Mutating a nanobody against the bacterial regulatory protein ArsR

ArsR target: MQNPAPENLDLILAALGDPARRRAVEFLKDGPRRAGEIAEAAGMSGPAMSRHLRVLRKTRLITEERVEEDARIKLYRLERAPFEALSGWLEEVSAFWGDSLQALKAHAESVVREEKGAGKSPPVRAARRSGP

Starting nanobody, numbered sequentially along its chain: QVQLQESGGGLVQAGGSLRLSCAASGSISSMLAMDWDRQAPGKQRELVATITSDGSTNYADSVKGRFTISRDNAKNTVYLQMNSLKPEDTAVYYCNALRLDSGYDEREYWGQGTQVTVSS

The two are predicted to dock like this:
Amino acid sequence: MQNPAPENLDLILAALGDPARRRAVEFLKDGPRRAGEIAEAAGMSGPAMSRHLRVLRKTRLITEERVEEDARIKLYRLERAPFEALSGWLEEVSAFWGDSLQALKAHAESVVREEKGAGKSPPVRAARRSGP
Amino acid sequence: QVQLQESGGGLVQAGGSLRLSCAASGSISSMLAMDWDRQAPGKQRELVATITSDGSTNYADSVKGRFTISRDNAKNTVYLQMNSLKPEDTAVYYCNALRLDSGYDEREYWGQGTQVTVSS
């Protein structure tokens, strides 16, 4: 079980556990947006979306930036690092299962060693564990 | 339910320092995030600083390098150390806590606010 900082994953997963926040992230993948644009796209009121955006900011999945031409305008942008961390964790889990499948395949193939392996020790390759 | 109480506000000259405290009536170690927001007269409330459960911090650009958020889980208290204060920092400062209960039932708690006034 691979573990980037467990608290970071907990924050990311907590933030993304809400469907509205996942929808907000989907709209933001195409570039920075105003809160009203995100709310409209998600079919939510401005105040309801603002609460979700605050959660996403607190958990560092998005940042707020101001337009240079008009500092009254706030844009929200995705942060890359949390999504890279989540992706890395998923890759580790997937690789683990792939490694286990490869070990299982190798074990099954060794069981078919009926003759030519007659001189080989008949150890039960106990679940081909990478022991170490 | 958790109650938050801010303290430490007051009047200070520009260039001075203040430390705000936010005492919680319950454990803060389980909070997903705690933050300080501020609201100046006639302006929208803005997020100033956040500290998350993993200890990470984030700051508004206008306060980076001058303000520091920290927490003491044993005292159930979050702090905002404000240095190099400017008149533009004049506002009511609010403490906020976010907890995600089992089943994703979010709970958000707000303090009553403490006034900070920076004279030029």

All structures and effects on binding here are computational predictions, not measurements.

1. Does predicted binding go up, go down or stay flat when the nanobody's Leu32 (CDR1) changes to Tyr and its Asn58 (CDR2) to Lys? Down, so the starting sequence remains the working design. Leu32 rests against the target's Leu11, Ala14 and Thr59, while Asn58 grazes the target's Arg57 and Arg60. The variant has no reliable placement, so its contacts are unknown. Tyrosine may crowd that largely nonpolar patch, or the arginines may repel lysine.

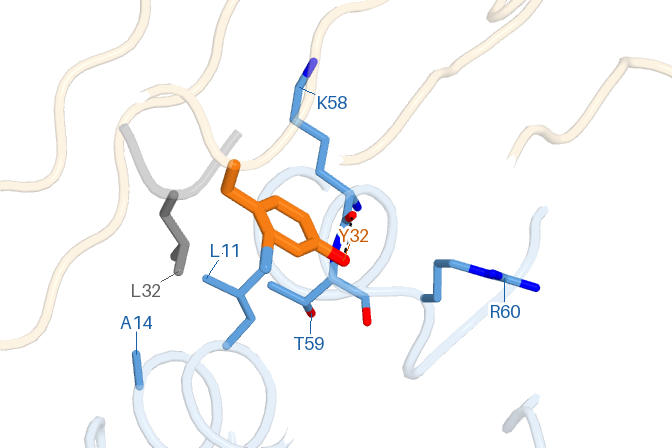
Leu32 to Tyr near the target's Leu11, Ala14 and Thr59, with the old side chain gray, the new one orange and target residues blue. Throughout, dashed lines are the polar contacts of just the one model drawn; a bond that most other predictions lack is treated as absent in the text.

2. What is the predicted verdict on Ala33 to Asp in CDR1, with Thr50 to Val and Gly55 to Phe in CDR2? Strongly unfavorable, and the working design stands. Ala33 and Thr50 both touch the target's Lys58, and Gly55 brushes its Glu7. The variant finds no convincing fit. Aspartate beside lysine sounds attractive, but may not suit the space a methyl group fills; the other mutations could equally be responsible.

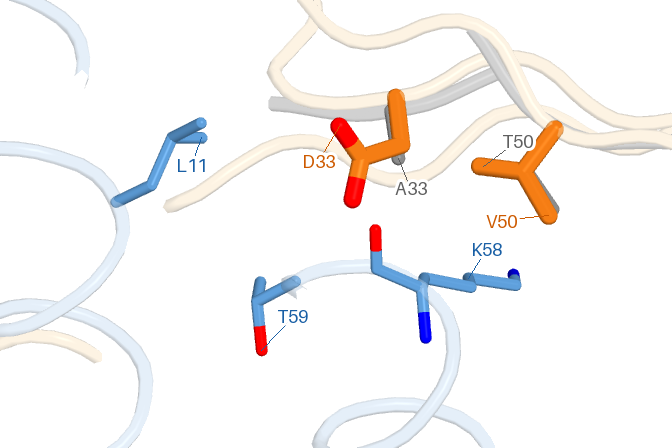
Ala33 to Asp and Thr50 to Val, laid onto the earlier pose near the target's Leu11, Lys58 and Thr59.

3. Would Thr52 to Tyr in CDR2, with Glu106 to Ser in CDR3, impair recognition of ArsR? No: predicted recognition improves greatly, and this becomes the working design. Thr52 touches the target's Leu11, whereas Tyr52 lies against its Lys58 and Arg60, whose long side chains can suit an aromatic ring. Position 106 trades a salt bridge with the target's Arg21 for hydrogen bonds to its Arg51.

The nanobody also shifts. Its Leu32 reaches the target's Lys58, Ala33 forms a backbone hydrogen bond with that lysine, and Asp35 gains a salt bridge to the target's Arg57, while Thr50 and Glu108 let go of Lys58. This variant alone cannot apportion the credit.

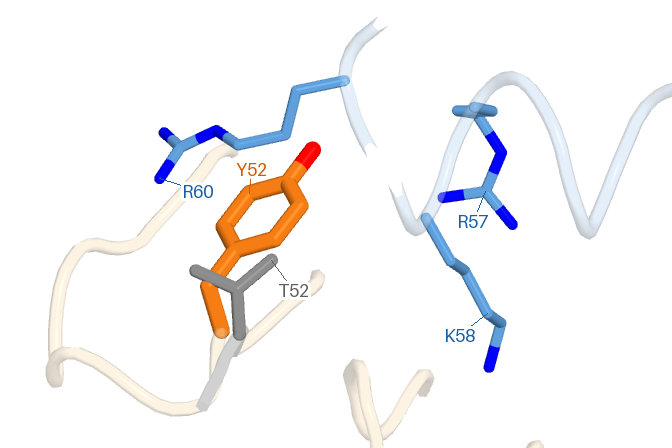
Thr52 to Tyr beside the target's Arg57, Lys58 and Arg60, with the old binder laid onto the new pose.

4. Which way does predicted binding move with Tyr52 to Trp and, in CDR3, Tyr104 to Leu? Down, so neither is kept. Trp52 still meets the target's Arg60 and hydrogen-bonds to the backbone of its Lys58. Tyr104 touches the target's Ala14 and Gly17 and makes a backbone hydrogen bond with Arg21; leucine retains only Gly17. The nanobody also loses Ala33's hydrogen bond and Leu98's contact with the target's Arg54. These losses may outweigh whatever tryptophan adds.

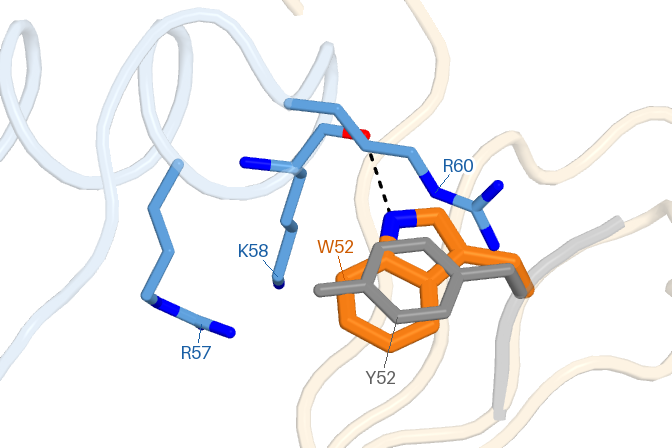
Tyr52 to Trp beside the target's Arg57, Lys58 and Arg60.

5. What is the verdict on returning Tyr52 to Thr by itself? Unfavorable: predicted binding weakens, and tyrosine stays. Threonine leaves the target's Lys58 and Arg60 for its Leu11. The nanobody's Glu108 regains its salt bridge to Lys58, and Asp35 adds contact there, but the interactions that Leu32, Ala33 and Asp35 gained in variant 3 disappear. This isolates a contribution from tyrosine, whose ring probably helps hold the shifted arrangement.

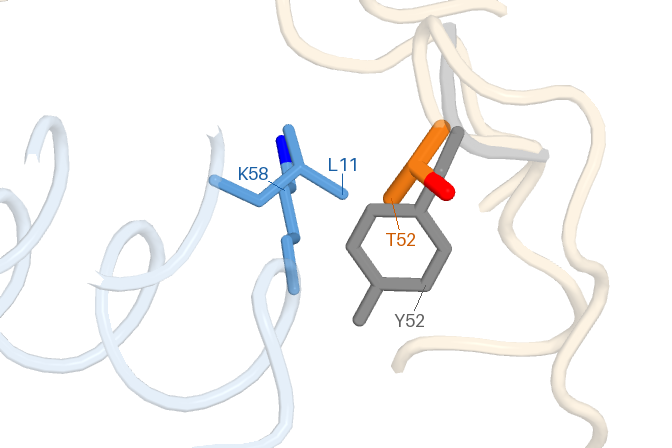
Tyr52 to Thr near the target's Leu11 and Lys58, with the old binder laid onto the new pose.

6. Is it true that Leu32 to Glu with Asp35 to Val, both in CDR1, would harm recognition? True, severely so in the prediction, and both are dropped. Leu32 nestles against the target's Leu11, Lys58 and Thr59, while Asp35 forms salt bridges with its Arg57 and Lys58. No dependable complex emerges. A likely explanation is that the pair puts charge on a greasy patch while removing it where the target offers partners.

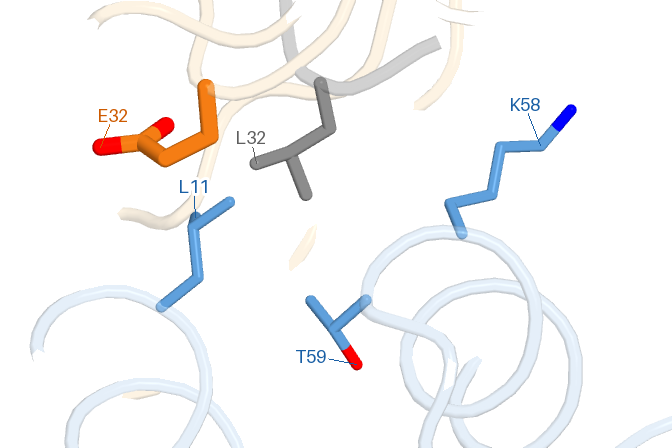
Leu32 to Glu near the target's Leu11, Lys58 and Thr59.

7. Up, down or flat: how does predicted binding respond to Ala33 to Asp with Asn96 to His in CDR3? Far down, leaving the working design unchanged. Ala33's backbone and Asn96 both hydrogen-bond to the target's Lys58, and the variant cannot be placed reliably. Larger side chains may crowd that lysine. Both variants containing Asp33 fare badly, though neither tests it alone.

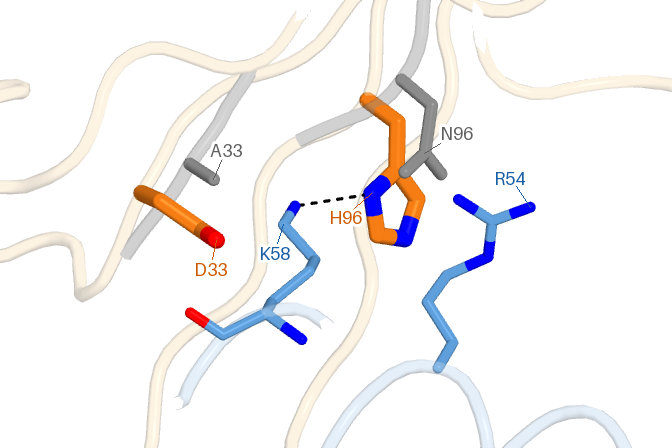
Asn96 to His and Ala33 to Asp near the target's Arg54 and Lys58.

8. How does the prediction judge Leu32 to Val, Tyr52 to Trp and, in CDR3, Arg107 to Gln? Favorably: modelled binding strengthens, and all three enter the working design. Val32 keeps the target's Leu11 and Thr59 but no longer reaches Lys58. Trp52 again hydrogen-bonds to that lysine's backbone and leans on Arg60. Arg107 skims the target's Arg51, whereas glutamine makes no lasting contact, perhaps easing repulsion.

As in variant 4, Ala33's hydrogen bond and Leu98's contact with the target's Arg54 vanish, so those losses alone do not explain that earlier result. Tryptophan's own contribution remains unresolved.

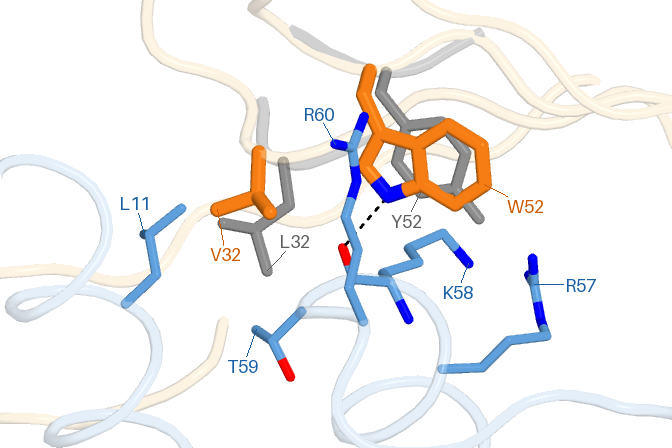
Leu32 to Val and Tyr52 to Trp near the target's Leu11, Lys58, Thr59 and Arg60.

9. Would Leu98 to Tyr with Tyr104 to Thr, both in CDR3, impair recognition? Yes, predicted recognition declines, and the pair is set aside. Tyr98 touches the target's Val55 and Lys58 just as leucine does. Thr104, however, loses tyrosine's contacts with the target's Leu13 and Ala14, although the nanobody's Leu100 picks up Leu11. Together with variant 4, this suggests that the ring at 104 usefully covers nonpolar surface.

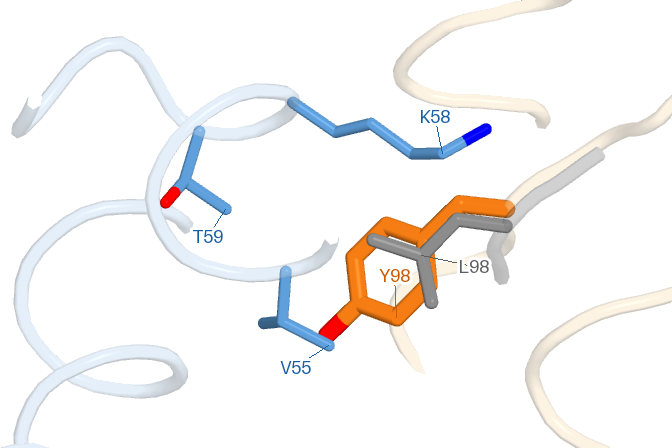
Leu98 to Tyr near the target's Val55, Lys58 and Thr59.

10. Does predicted binding rise, fall or hold with Asp35 to Thr, Tyr104 to Gly and Ser106 to Arg? It falls steeply, and none is retained. The variant has no trustworthy pose, and each mutation offers a possible reason. Threonine lacks the charge that pairs with the target's Arg57 and Lys58, glycine has no side chain to cover its Leu13 and Ala14, and arginine brings like charge to where serine hydrogen-bonds with its Arg51.

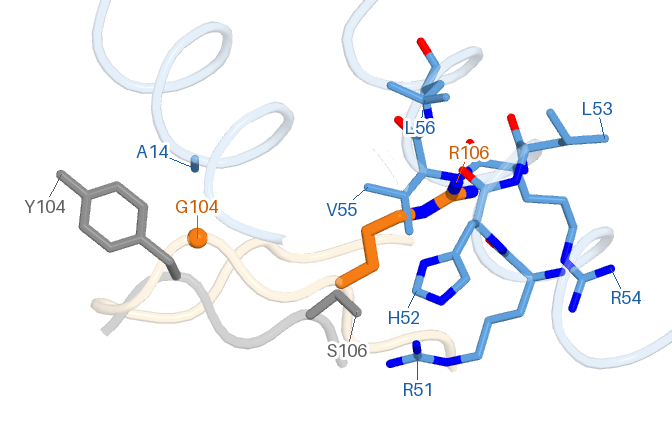
Ser106 to Arg and Tyr104 to Gly, laid onto the earlier pose near the target's Ala14, Arg51 and Val55.

11. What is the verdict on Asp35 to Glu, Leu98 to Arg and Tyr104 to Phe? Much weaker predicted binding, so the working design holds. No credible arrangement appears. Glutamate preserves the charge facing the target's Arg57 and Lys58, though with longer reach, and phenylalanine preserves the ring by its Leu13 and Ala14. Arg98 is the most drastic change, putting positive charge where leucine meets the target's Val55 and Lys58, but its role is only an inference.

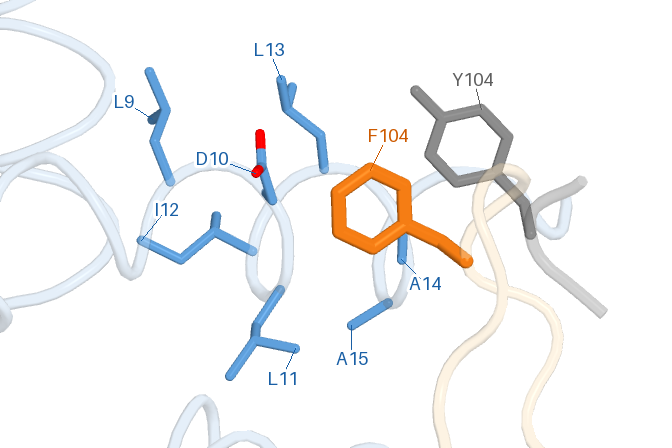
Tyr104 to Phe, laid onto the earlier pose near the target's Leu13 and Ala14.

12. Would restoring Ser106 to Glu, on its own, hurt recognition? No: predicted recognition improves, and glutamate joins the working design. Serine hydrogen-bonds to the target's Arg51; glutamate lies along that arginine and forms salt bridges with both it and Arg21. The nanobody's framework Leu47 also gains contact with the target's Glu64. A long acidic side chain appears to suit these arginines, suggesting that variant 3 advanced despite its serine.

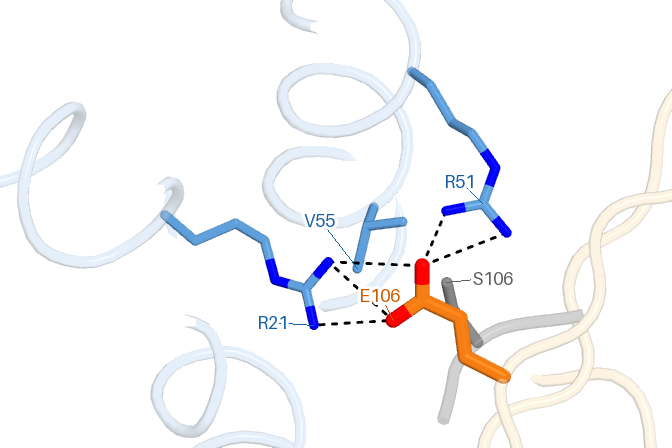
Ser106 to Glu near the target's Arg21, Arg51 and Val55.

13. Where does predicted binding go with Leu100 to Gln and Glu108 to Asp, both in CDR3? Down, and neither is carried forward. Leu100 sits against the target's Ala14, while the polar glutamine merely brushes Leu11. Glu108 lies along the target's Arg54 and pairs with Arg51 and Arg54; the shorter aspartate pairs with Arg54 and Lys58 instead. Lost nonpolar contact, shorter reach or both may explain the decline.

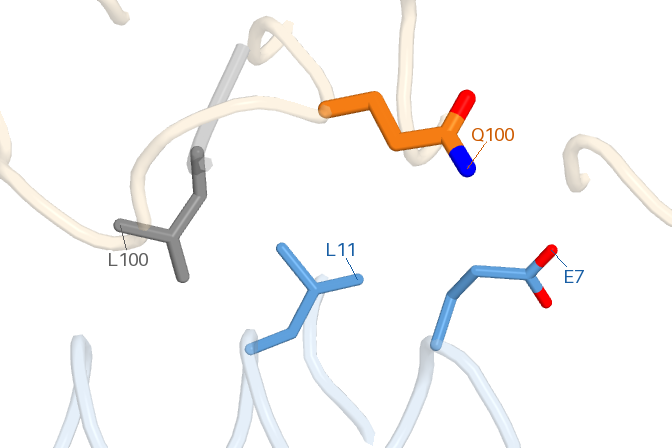
Leu100 to Gln near the target's Glu7 and Leu11, with the old binder laid onto the new pose.

14. What does the prediction make of Asp54 to Asn in CDR2 with Leu100 to Arg? It is highly unfavorable for binding, and the working design stays. The variant settles into no clear position. Asparagine cannot reproduce Asp54's salt bridge to the target's Arg60, and arginine is probably a poor match for the target's nonpolar Ala14.

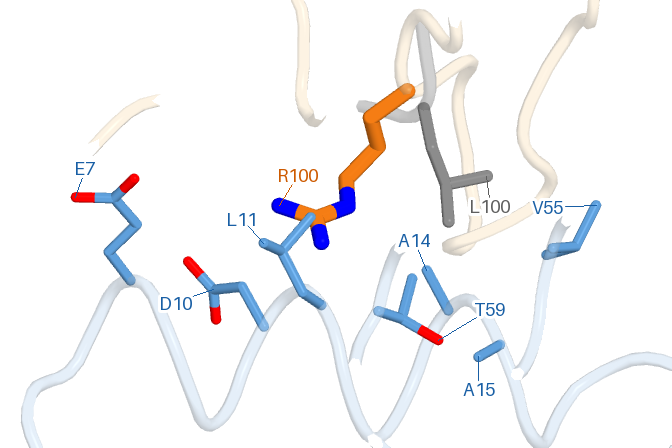
Leu100 to Arg, laid onto the earlier pose near the target's Leu11, Ala14 and Ala15.

15. Would Thr50 to Tyr, Asn96 to Trp and Leu100 to Val together impair recognition? Yes, predicted recognition drops sharply, so all are discarded. Thr50 now hydrogen-bonds to the target's Arg57, Asn96 to its Lys58, and Leu100 touches its Ala14. With the variant's placement uncertain, we can only suspect that the rings overcrowd small polar sites or that valine falls short.

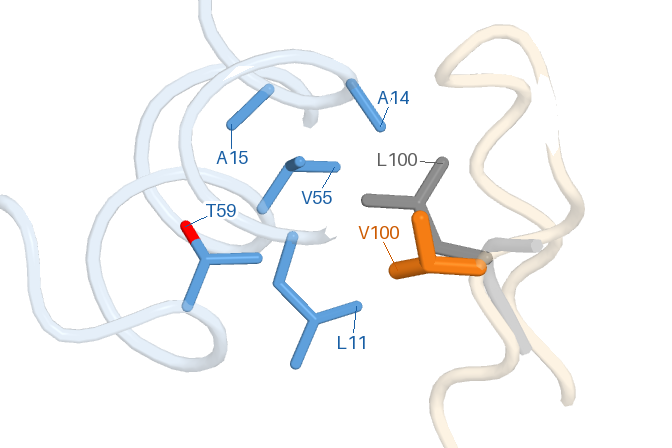
Leu100 to Val, laid onto the earlier pose near the target's Leu11, Ala14 and Ala15.

16. Is predicted binding up, down or flat with Thr50 to Gln, Ser53 to His and Asp54 to Ser, all in CDR2? Far down, and none is adopted. Ser53 has no persistent target contact, but Thr50 hydrogen-bonds to the target's Arg57 and Asp54 pairs with its Arg60. The variant yields no believable complex. As in variant 14, losing the charge at 54 is a plausible but unisolated cause.

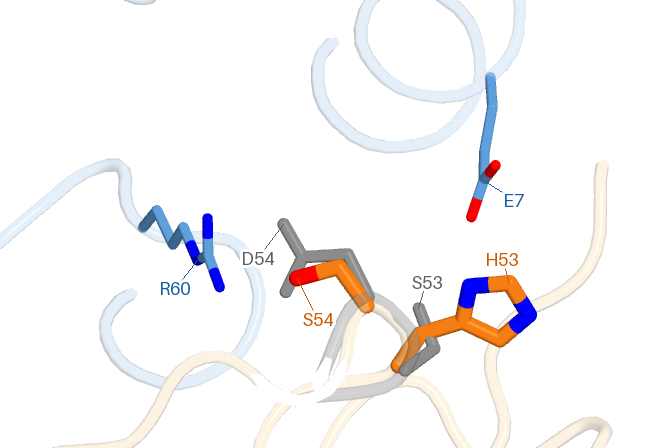
Asp54 to Ser and Ser53 to His, laid onto the earlier pose near the target's Glu7 and Arg60.

The best design overall is variant 12, with a confidently modelled interface and far better predicted binding than the start. Its net mutations are Leu32 to Val, Thr52 to Trp and Arg107 to Gln.

Final nanobody: QVQLQESGGGLVQAGGSLRLSCAASGSISSMVAMDWDRQAPGKQRELVATIWSDGSTNYADSVKGRFTISRDNAKNTVYLQMNSLKPEDTAVYYCNALRLDSGYDEQEYWGQGTQVTVSS

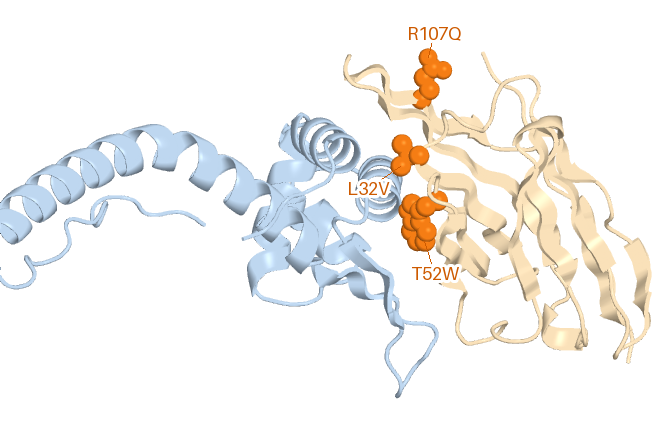
The final complex, with ArsR pale blue, the nanobody pale orange and side chains that differ from the start as orange spheres.

What does ArsR want from a binder? The predictions favor acidic side chains facing its basic surface: nanobody Asp35 for target Arg57 and Lys58, Asp54 for Arg60, Glu106 for Arg21 and Arg51, and Glu108 for Arg51 and Arg54. They also favor an aromatic ring at binder position 52, beside the target's Lys58 and its loop residue Arg60. The clearest evidence concerns positions 52 and 106, each tested alone.

Around the target's helical Arg57 and Lys58, the favored designs keep the compact Ala33, Thr50 and Asn96. Nonpolar contacts complete the interface: binder Val32 against target Leu11 and Thr59, Leu98 against Val55 and Lys58, and Leu100 against Ala14, with Tyr104 also worth retaining.

The predictions discourage adding positive charge near the target's arginines and lysine, placing charged or polar groups at binder positions 32, 98 and 100, enlarging 33, 50 or 96, shrinking 104, and removing the acids. These cautions come mostly from combined mutations, so each is tentative.